# Fitting a minibinder to a DUF5329 protein

A tyrosine juts from a helix of the target, a DUF5329 domain-containing protein from Gammaproteobacteria, and two helices of a 76-residue minibinder meet around it. All structures and binding effects here are computed, and none has been tested experimentally.

Target sequence: MKRLIALFSLLVSVSVLADTQDEVDHLIEFVNNTQCQYERNGNIHNGVEATEHIMKKADYYADDIKTAEDFIAYSATKSLMSRKHYKVHCEGQPTIKSSEWLLTELSRYREQAH

Starting binder: QNSSVPPSERRAAFREAQRRYREILRRVRAAGSVSRKIQRYLRQLRQFLEAGDQSPDALDLMESLAVILFGILRDQ

Here is the predicted structure of the unmutated complex.
């Protein structure tokens, strides 16, 4: 009984870490491949440029990022300097915040995994 | 329509980064020794400040570095 509980706890812990890394990797790929315009501090960036900046911030916050939501909050939500939220402009759609865009994709991805 | 960061705001952010850098240095000296991670981030912050880079992207990264350094140093 005690050994079975310990094995179950270990397997659950490993699964949680793999899920977070998989989700973060998916979000990075999603941004990198986007055809939408990424707006940061009034300047427009393509998906590759957006990914580059997001990855720099993610590196700084690596020890604080425990979930995909943490990744979005720390790396892809807003400029700390200007307090301006990052925005996304997709053809034929209203402008939305980067955080909303990525949380929506995260939810979509999670639905597929079930 | 115009969502660019004004020059006055960029200058103020740069001065604040300089102030934070001086405070971080004071805390590092008080600690005596610091991890390789702290040394790397401190070097990056110094490099931004020495370059005088006031672009919004650079200022955002400088602010991120300062926040992380303060967090690490406070927790020690």

That tyrosine is the target's Tyr60. The binder's third helix runs across it, the neighbouring Tyr61 and a target loop carrying Leu80 and Met81. Each round makes substitutions in the template, the best design so far.

1. What does p.Leu59Val/p.Val67Ile do? In the third helix, Leu59 rests on target Met81, while Val67 grazes target Tyr61 and Leu80. Predicted affinity is much lower. Val59 still meets Met81, but Ile67 brushes only Leu80, and binder Ser3 loses its hydrogen bond to target Glu39. Valine's poorer fit in helices may contribute.

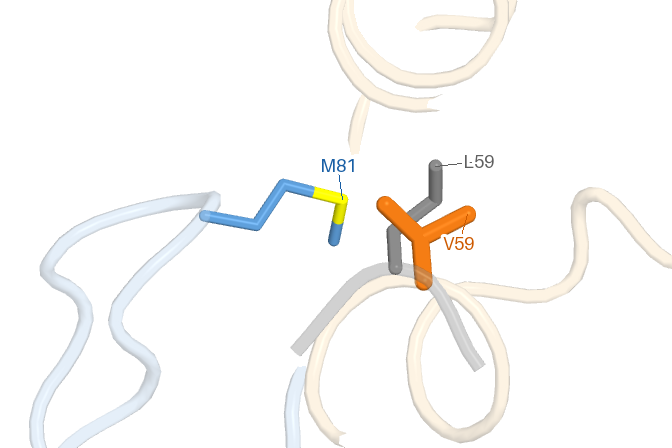
The p.Leu59Val substitution beside target Met81, with the old side chain gray, the new one orange and the target blue. Throughout, dashed lines are the polar contacts of just the one model drawn; the discussion ignores those that don't recur across predictions.

2. How does p.Leu59Trp/p.Glu63Leu fare? Both original residues touch target Met81, and Glu63 also meets target Leu80. The calculation strongly disfavors the pair. No reliable binding arrangement emerges, perhaps because tryptophan crowds the loop.

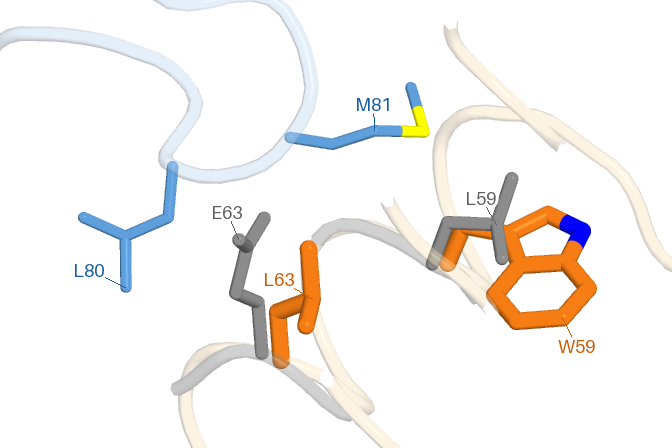
The p.Leu59Trp/p.Glu63Leu pair beside target Leu80 and Met81.

3. What follows from p.Asp57Glu/p.Val67Tyr/p.Ile68Phe? Asp57 forms a salt bridge with target Arg40, Val67 skims the site, and Ile68 lies against both target tyrosines. By the model, binding is far less likely. The binder's placement becomes uncertain, and three larger side chains may be more than this helix face can accommodate.

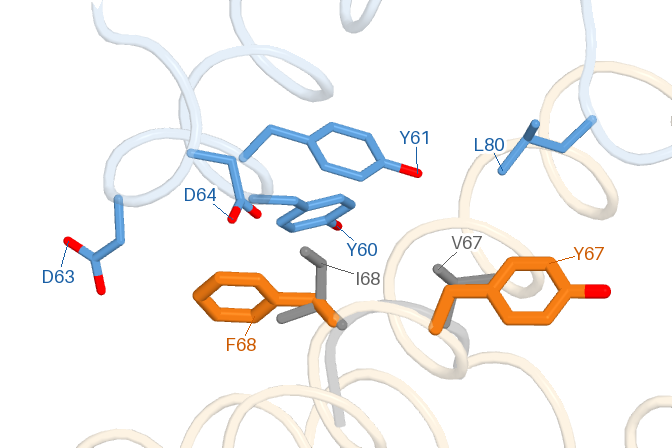
The p.Val67Tyr/p.Ile68Phe pair overlaid on the template's pose, near target Tyr60, Tyr61 and Leu80.

4. What about p.Val5Phe/p.Asp60Leu/p.Leu65Phe? Val5 touches target Asn41 and Met81, and Leu65 touches target Tyr60. Binder Asp60 pairs with target Lys57 and hydrogen-bonds to target Ser79, Tyr86 and the Leu80 backbone. The predicted effect is strongly negative. There is no dependable pose to inspect, but leucine cannot sustain that polar network, making it a likely suspect.

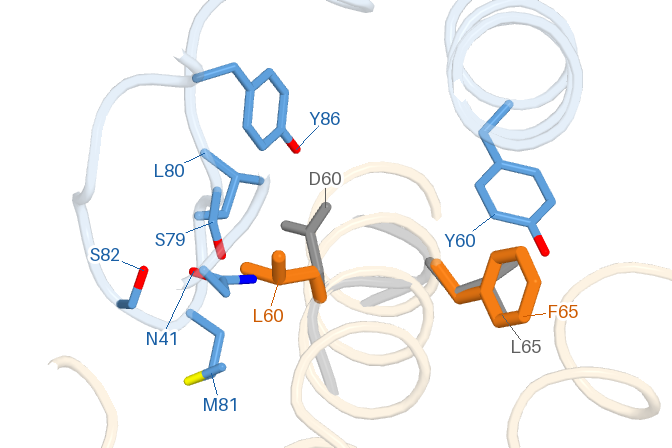
The p.Asp60Leu/p.Leu65Phe pair overlaid on the template's pose, near target Tyr60, Ser79, Leu80 and Tyr86.

5. Does p.Tyr41Leu matter? This second-helix tyrosine leans on target Tyr60 and hydrogen-bonds to the backbone of target Asp59. Predicted affinity is about the same, and the template stays. Leucine keeps the Tyr60 contact without the bond, suggesting that the hydroxyl is dispensable.

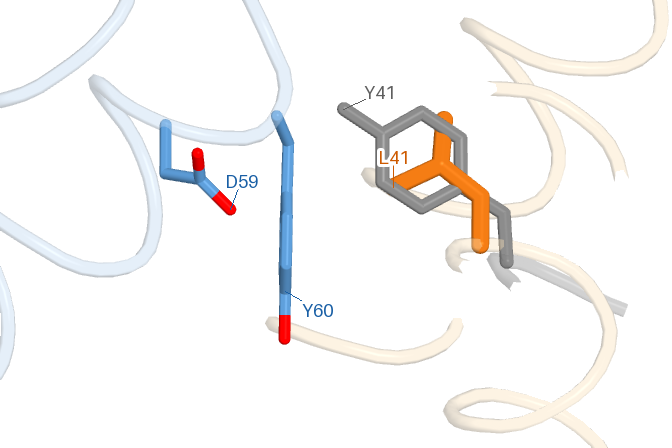
The p.Tyr41Leu substitution beside target Asp59 and Tyr60.

6. What happens with p.Gln44Glu? Gln44, also in the second helix, hydrogen-bonds to target Tyr60. The modelled interaction gets much stronger, and this becomes the template. Glu44 keeps the bond, though it sits near the like charge of target Asp59. A carboxylate may accept the tyrosine's hydrogen bond better than an amide, but the contacts alone do not explain so large a gain.

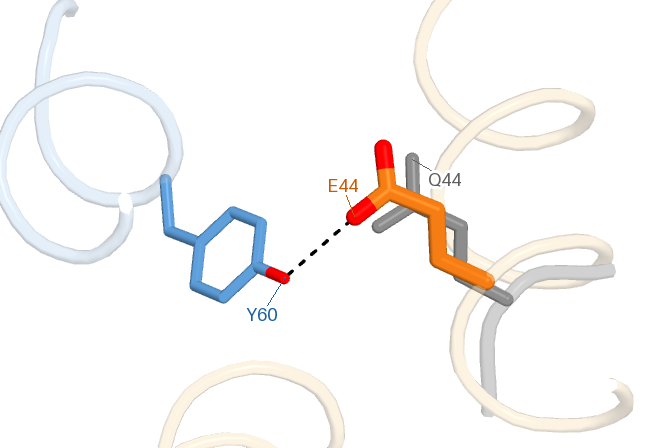
The p.Gln44Glu substitution beside target Tyr60.

7. Does p.Asp75Arg make a difference? Asp75, at the end of the third helix, has no lasting target contact. The predicted effect is neutral, so the template is kept. Arginine finds no partner either, which probably explains why reversing the charge matters little.

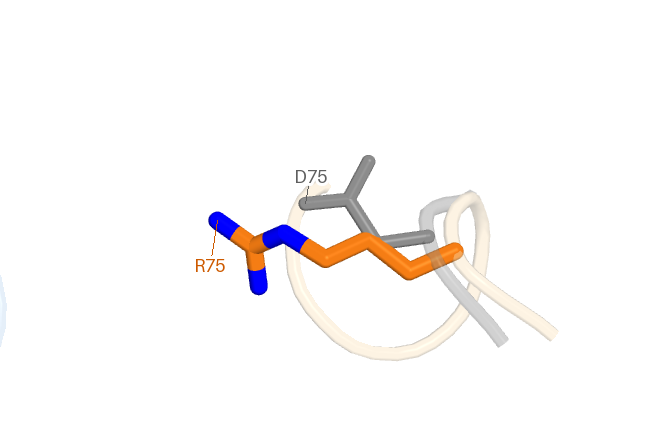
The p.Asp75Arg substitution, with no target residue near enough to draw.

8. How does p.Gln1Arg/p.Arg40His/p.Phe48Gln compare? Gln1 has no steady partner, binder Arg40 forms a salt bridge with target Asp59, and Phe48 grazes target Tyr60. Predicted affinity is far lower. Arg1 remains free and Gln48 still grazes the ring, but His40 loses the bridge, the most plausible cause among the three.

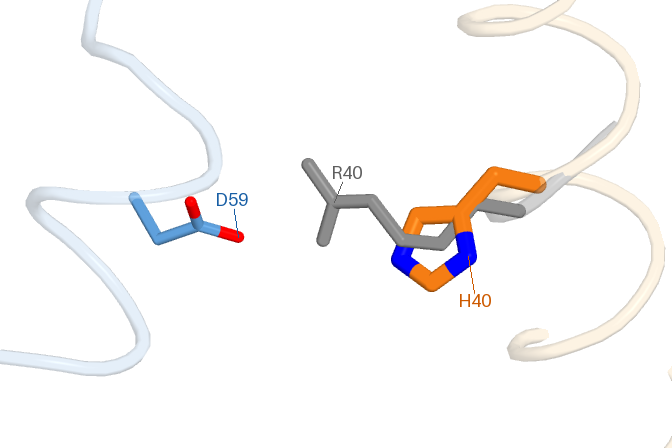
The binder's p.Arg40His substitution beside target Asp59.

9. What comes of p.Phe48Leu/p.Asp57Met/p.Val67Ala? Phe48 and Val67 lightly touch target Tyr60 and Leu80 respectively, while Asp57 engages target Arg40 and His53. The calculation heavily disfavors this set. The binder cannot be placed with confidence, possibly because methionine offers the arginine no opposite charge.

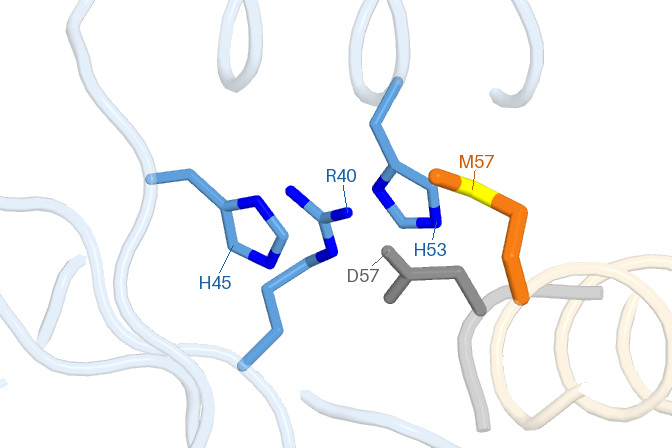
The p.Asp57Met substitution near target Arg40, His45 and His53.

10. What does p.Glu63Asp change? In this template, Glu63 lies against target Leu80. The modelled interaction gets much weaker. Aspartate only brushes target Leu80 and Met81. Since the charge is unchanged, this position probably needs enough reach to cover those hydrophobic side chains.

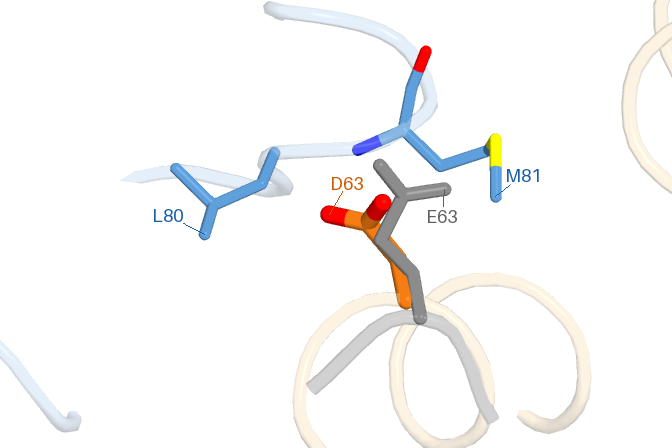
The p.Glu63Asp substitution beside target Leu80 and Met81.

11. Where does p.Ser4Asp/p.Tyr41Leu/p.Glu63Phe lead? Ser4, in the binder's opening loop, skims target Asn41, Gly42 and Lys84. Tyr41 meets target Asp59 and Tyr60, and Glu63 meets target Leu80. Predicted affinity is higher, and all three substitutions enter the template. Asp4 settles against Lys84 and forms a backbone hydrogen bond with Asn41, despite nearby target Glu39. Leu41 grazes Tyr60, and Phe63 covers target Leu80 and Met81. Leu41 alone is neutral in round 5, so the gain probably comes from the closer loop contact, the aromatic packing or both.

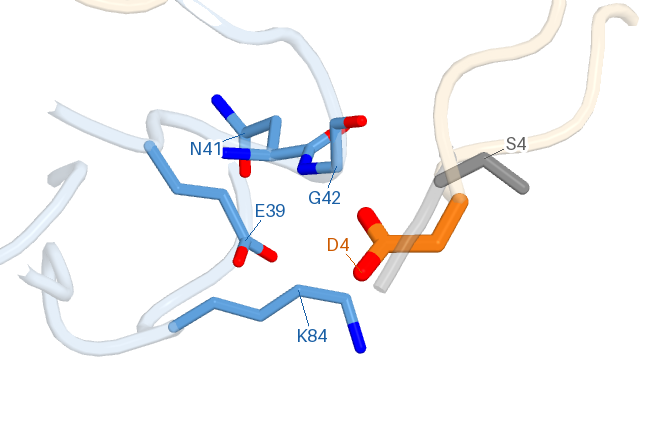
The p.Ser4Asp substitution among target Glu39, Asn41, Gly42 and Lys84.

12. What is the effect of p.Asp57Pro/p.Leu59Val/p.Leu65Val? The original residues contact target Arg40, Met81 and Tyr60, respectively. The variant is far less likely to bind, by the model. No trustworthy pose appears. Proline cannot form the salt bridge, and two valines may destabilize the third helix.

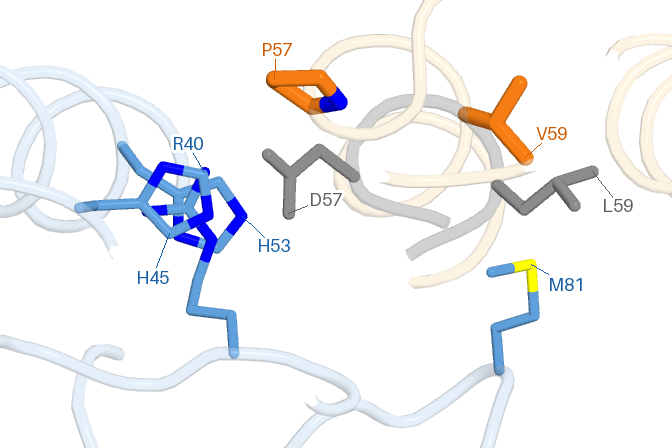
The p.Asp57Pro/p.Leu59Val pair near target Arg40, His53 and Met81.

13. How does the site respond to p.Ser64Met/p.Leu65Trp? Ser64 sits against target Tyr61, and Leu65 against target Tyr60. The predicted effect is sharply negative. Met64 reaches target Lys57 and both tyrosines, and Trp65 stays on Tyr60, but binder Asp57 and Leu61 lose touch with target His53. The added bulk may lever that part of the helix away.

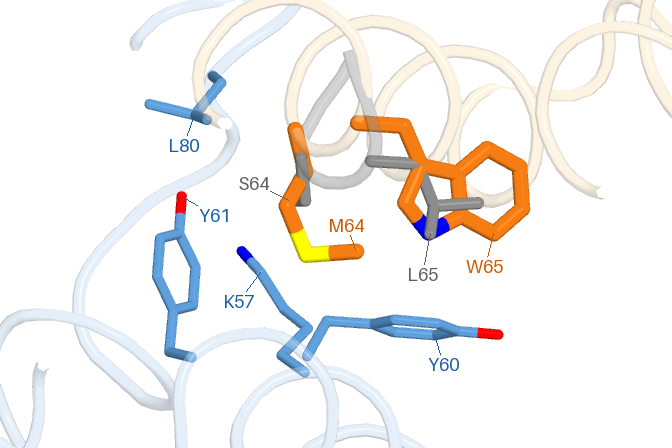
The p.Ser64Met/p.Leu65Trp pair beside target Lys57, Tyr60 and Tyr61.

14. What about p.Ile68Ala/p.Ile72Leu? Ile68 contacts both target tyrosines, while Ile72 has no steady partner. The calculation favors the pair, which joins the template. Ala68 still meets both rings, Leu72 reaches target Asp63, and binder Ser64 and Val67 gain contacts with target Tyr61. Binder Lys37 trades its salt bridge with Asp63 for a hydrogen bond to the backbone of target Asp59. Alanine may let the helix sit closer, though neither substitution is tested alone.

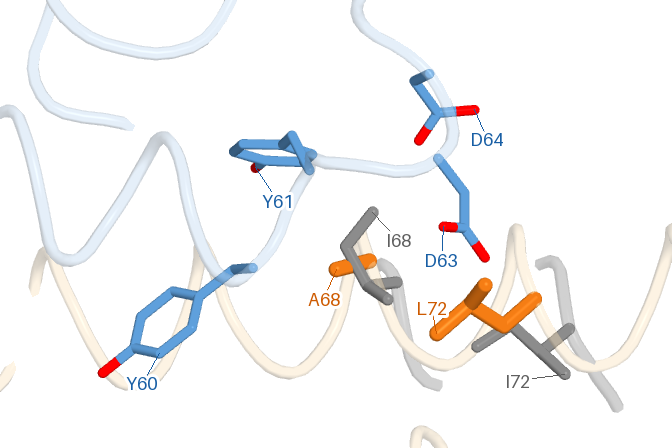
The p.Ile68Ala/p.Ile72Leu pair near target Tyr60, Tyr61 and Asp63.

15. How does p.Glu44Leu/p.Phe48Leu/p.Leu59Tyr turn out? Glu44 hydrogen-bonds to target Tyr60, Phe48 brushes that ring, and Leu59 rests on target Met81. Predicted affinity is much lower. The binder adopts another pose, with Leu44 and Tyr59 out of steady contact and Leu48 grazing Met81. Losing the hydrogen bond or crowding the loop could explain the move.

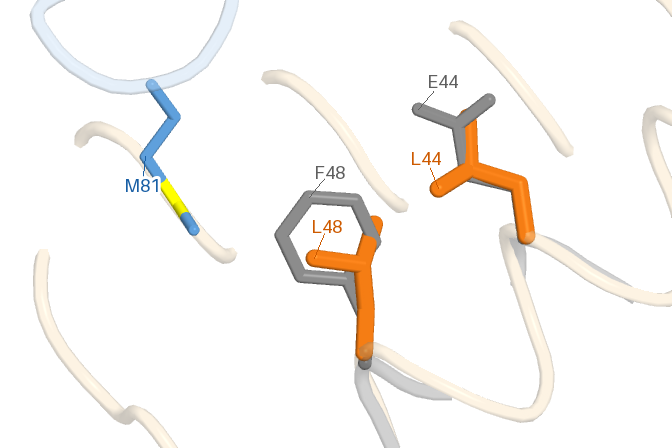
The p.Glu44Leu/p.Phe48Leu pair near target Met81, with the template overlaid on the variant's pose.

16. What happens with p.Asp4Thr/p.Arg40Gln/p.Leu41Phe? Asp4 contacts target Asn41, Gly42 and Lys84, binder Arg40 pairs with target Asp59, and Leu41 touches target Tyr60. The modelled interaction gets far weaker. The binder shifts, and none of the new residues holds a steady contact. As in round 8, the lost salt bridge is a plausible but unproven cause.

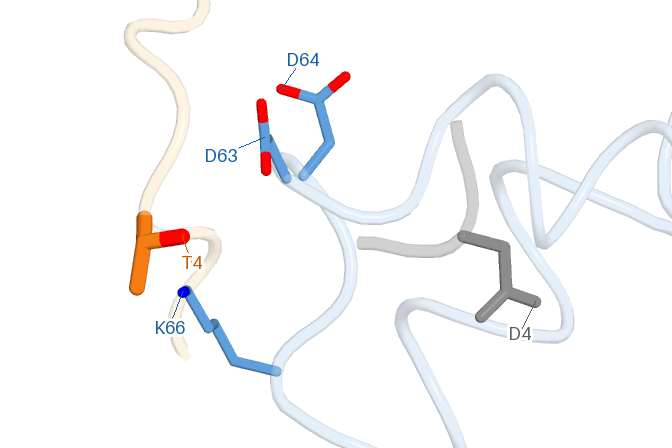
The p.Asp4Thr substitution near target Asp63, Asp64 and Lys66, with the template overlaid on the variant's pose.

The best design is the template from round 14. It carries p.Ser4Asp/p.Tyr41Leu/p.Gln44Glu/p.Glu63Phe/p.Ile68Ala/p.Ile72Leu, and its predicted affinity is far higher than the starting binder's.

Final binder: QNSDVPPSERRAAFREAQRRYREILRRVRAAGSVSRKIQRLLRELRQFLEAGDQSPDALDLMFSLAVALFGLLRDQ

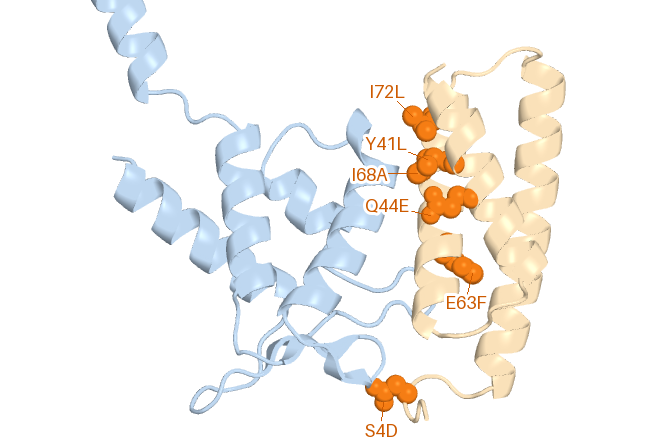
The final complex, with the target pale blue, the binder pale orange and side chains that differ from the start shown as orange spheres.

The predictions favor a binder that fits closely around target Tyr60 and Tyr61, with glutamate at binder position 44 to accept a hydrogen bond, leucines at 61 and 65, and small residues at 64 and 68. Over target Leu80 and Met81, they favor leucine at 59 and a side chain with reach, such as phenylalanine, at 63. Charged pairs complete the interface: binder Arg40 with target Asp59, binder Asp57 with target Arg40, and binder Asp60 with target Lys57. Binder Asp4 adds contact around target Asn41.

Variants that remove those pairs, shorten residue 63 or add bulk at 59, 64, 65 or 68 are disfavored by the calculation. The evidence is clearest for Glu44 and for length at 63, since most other substitutions are tested only in combination.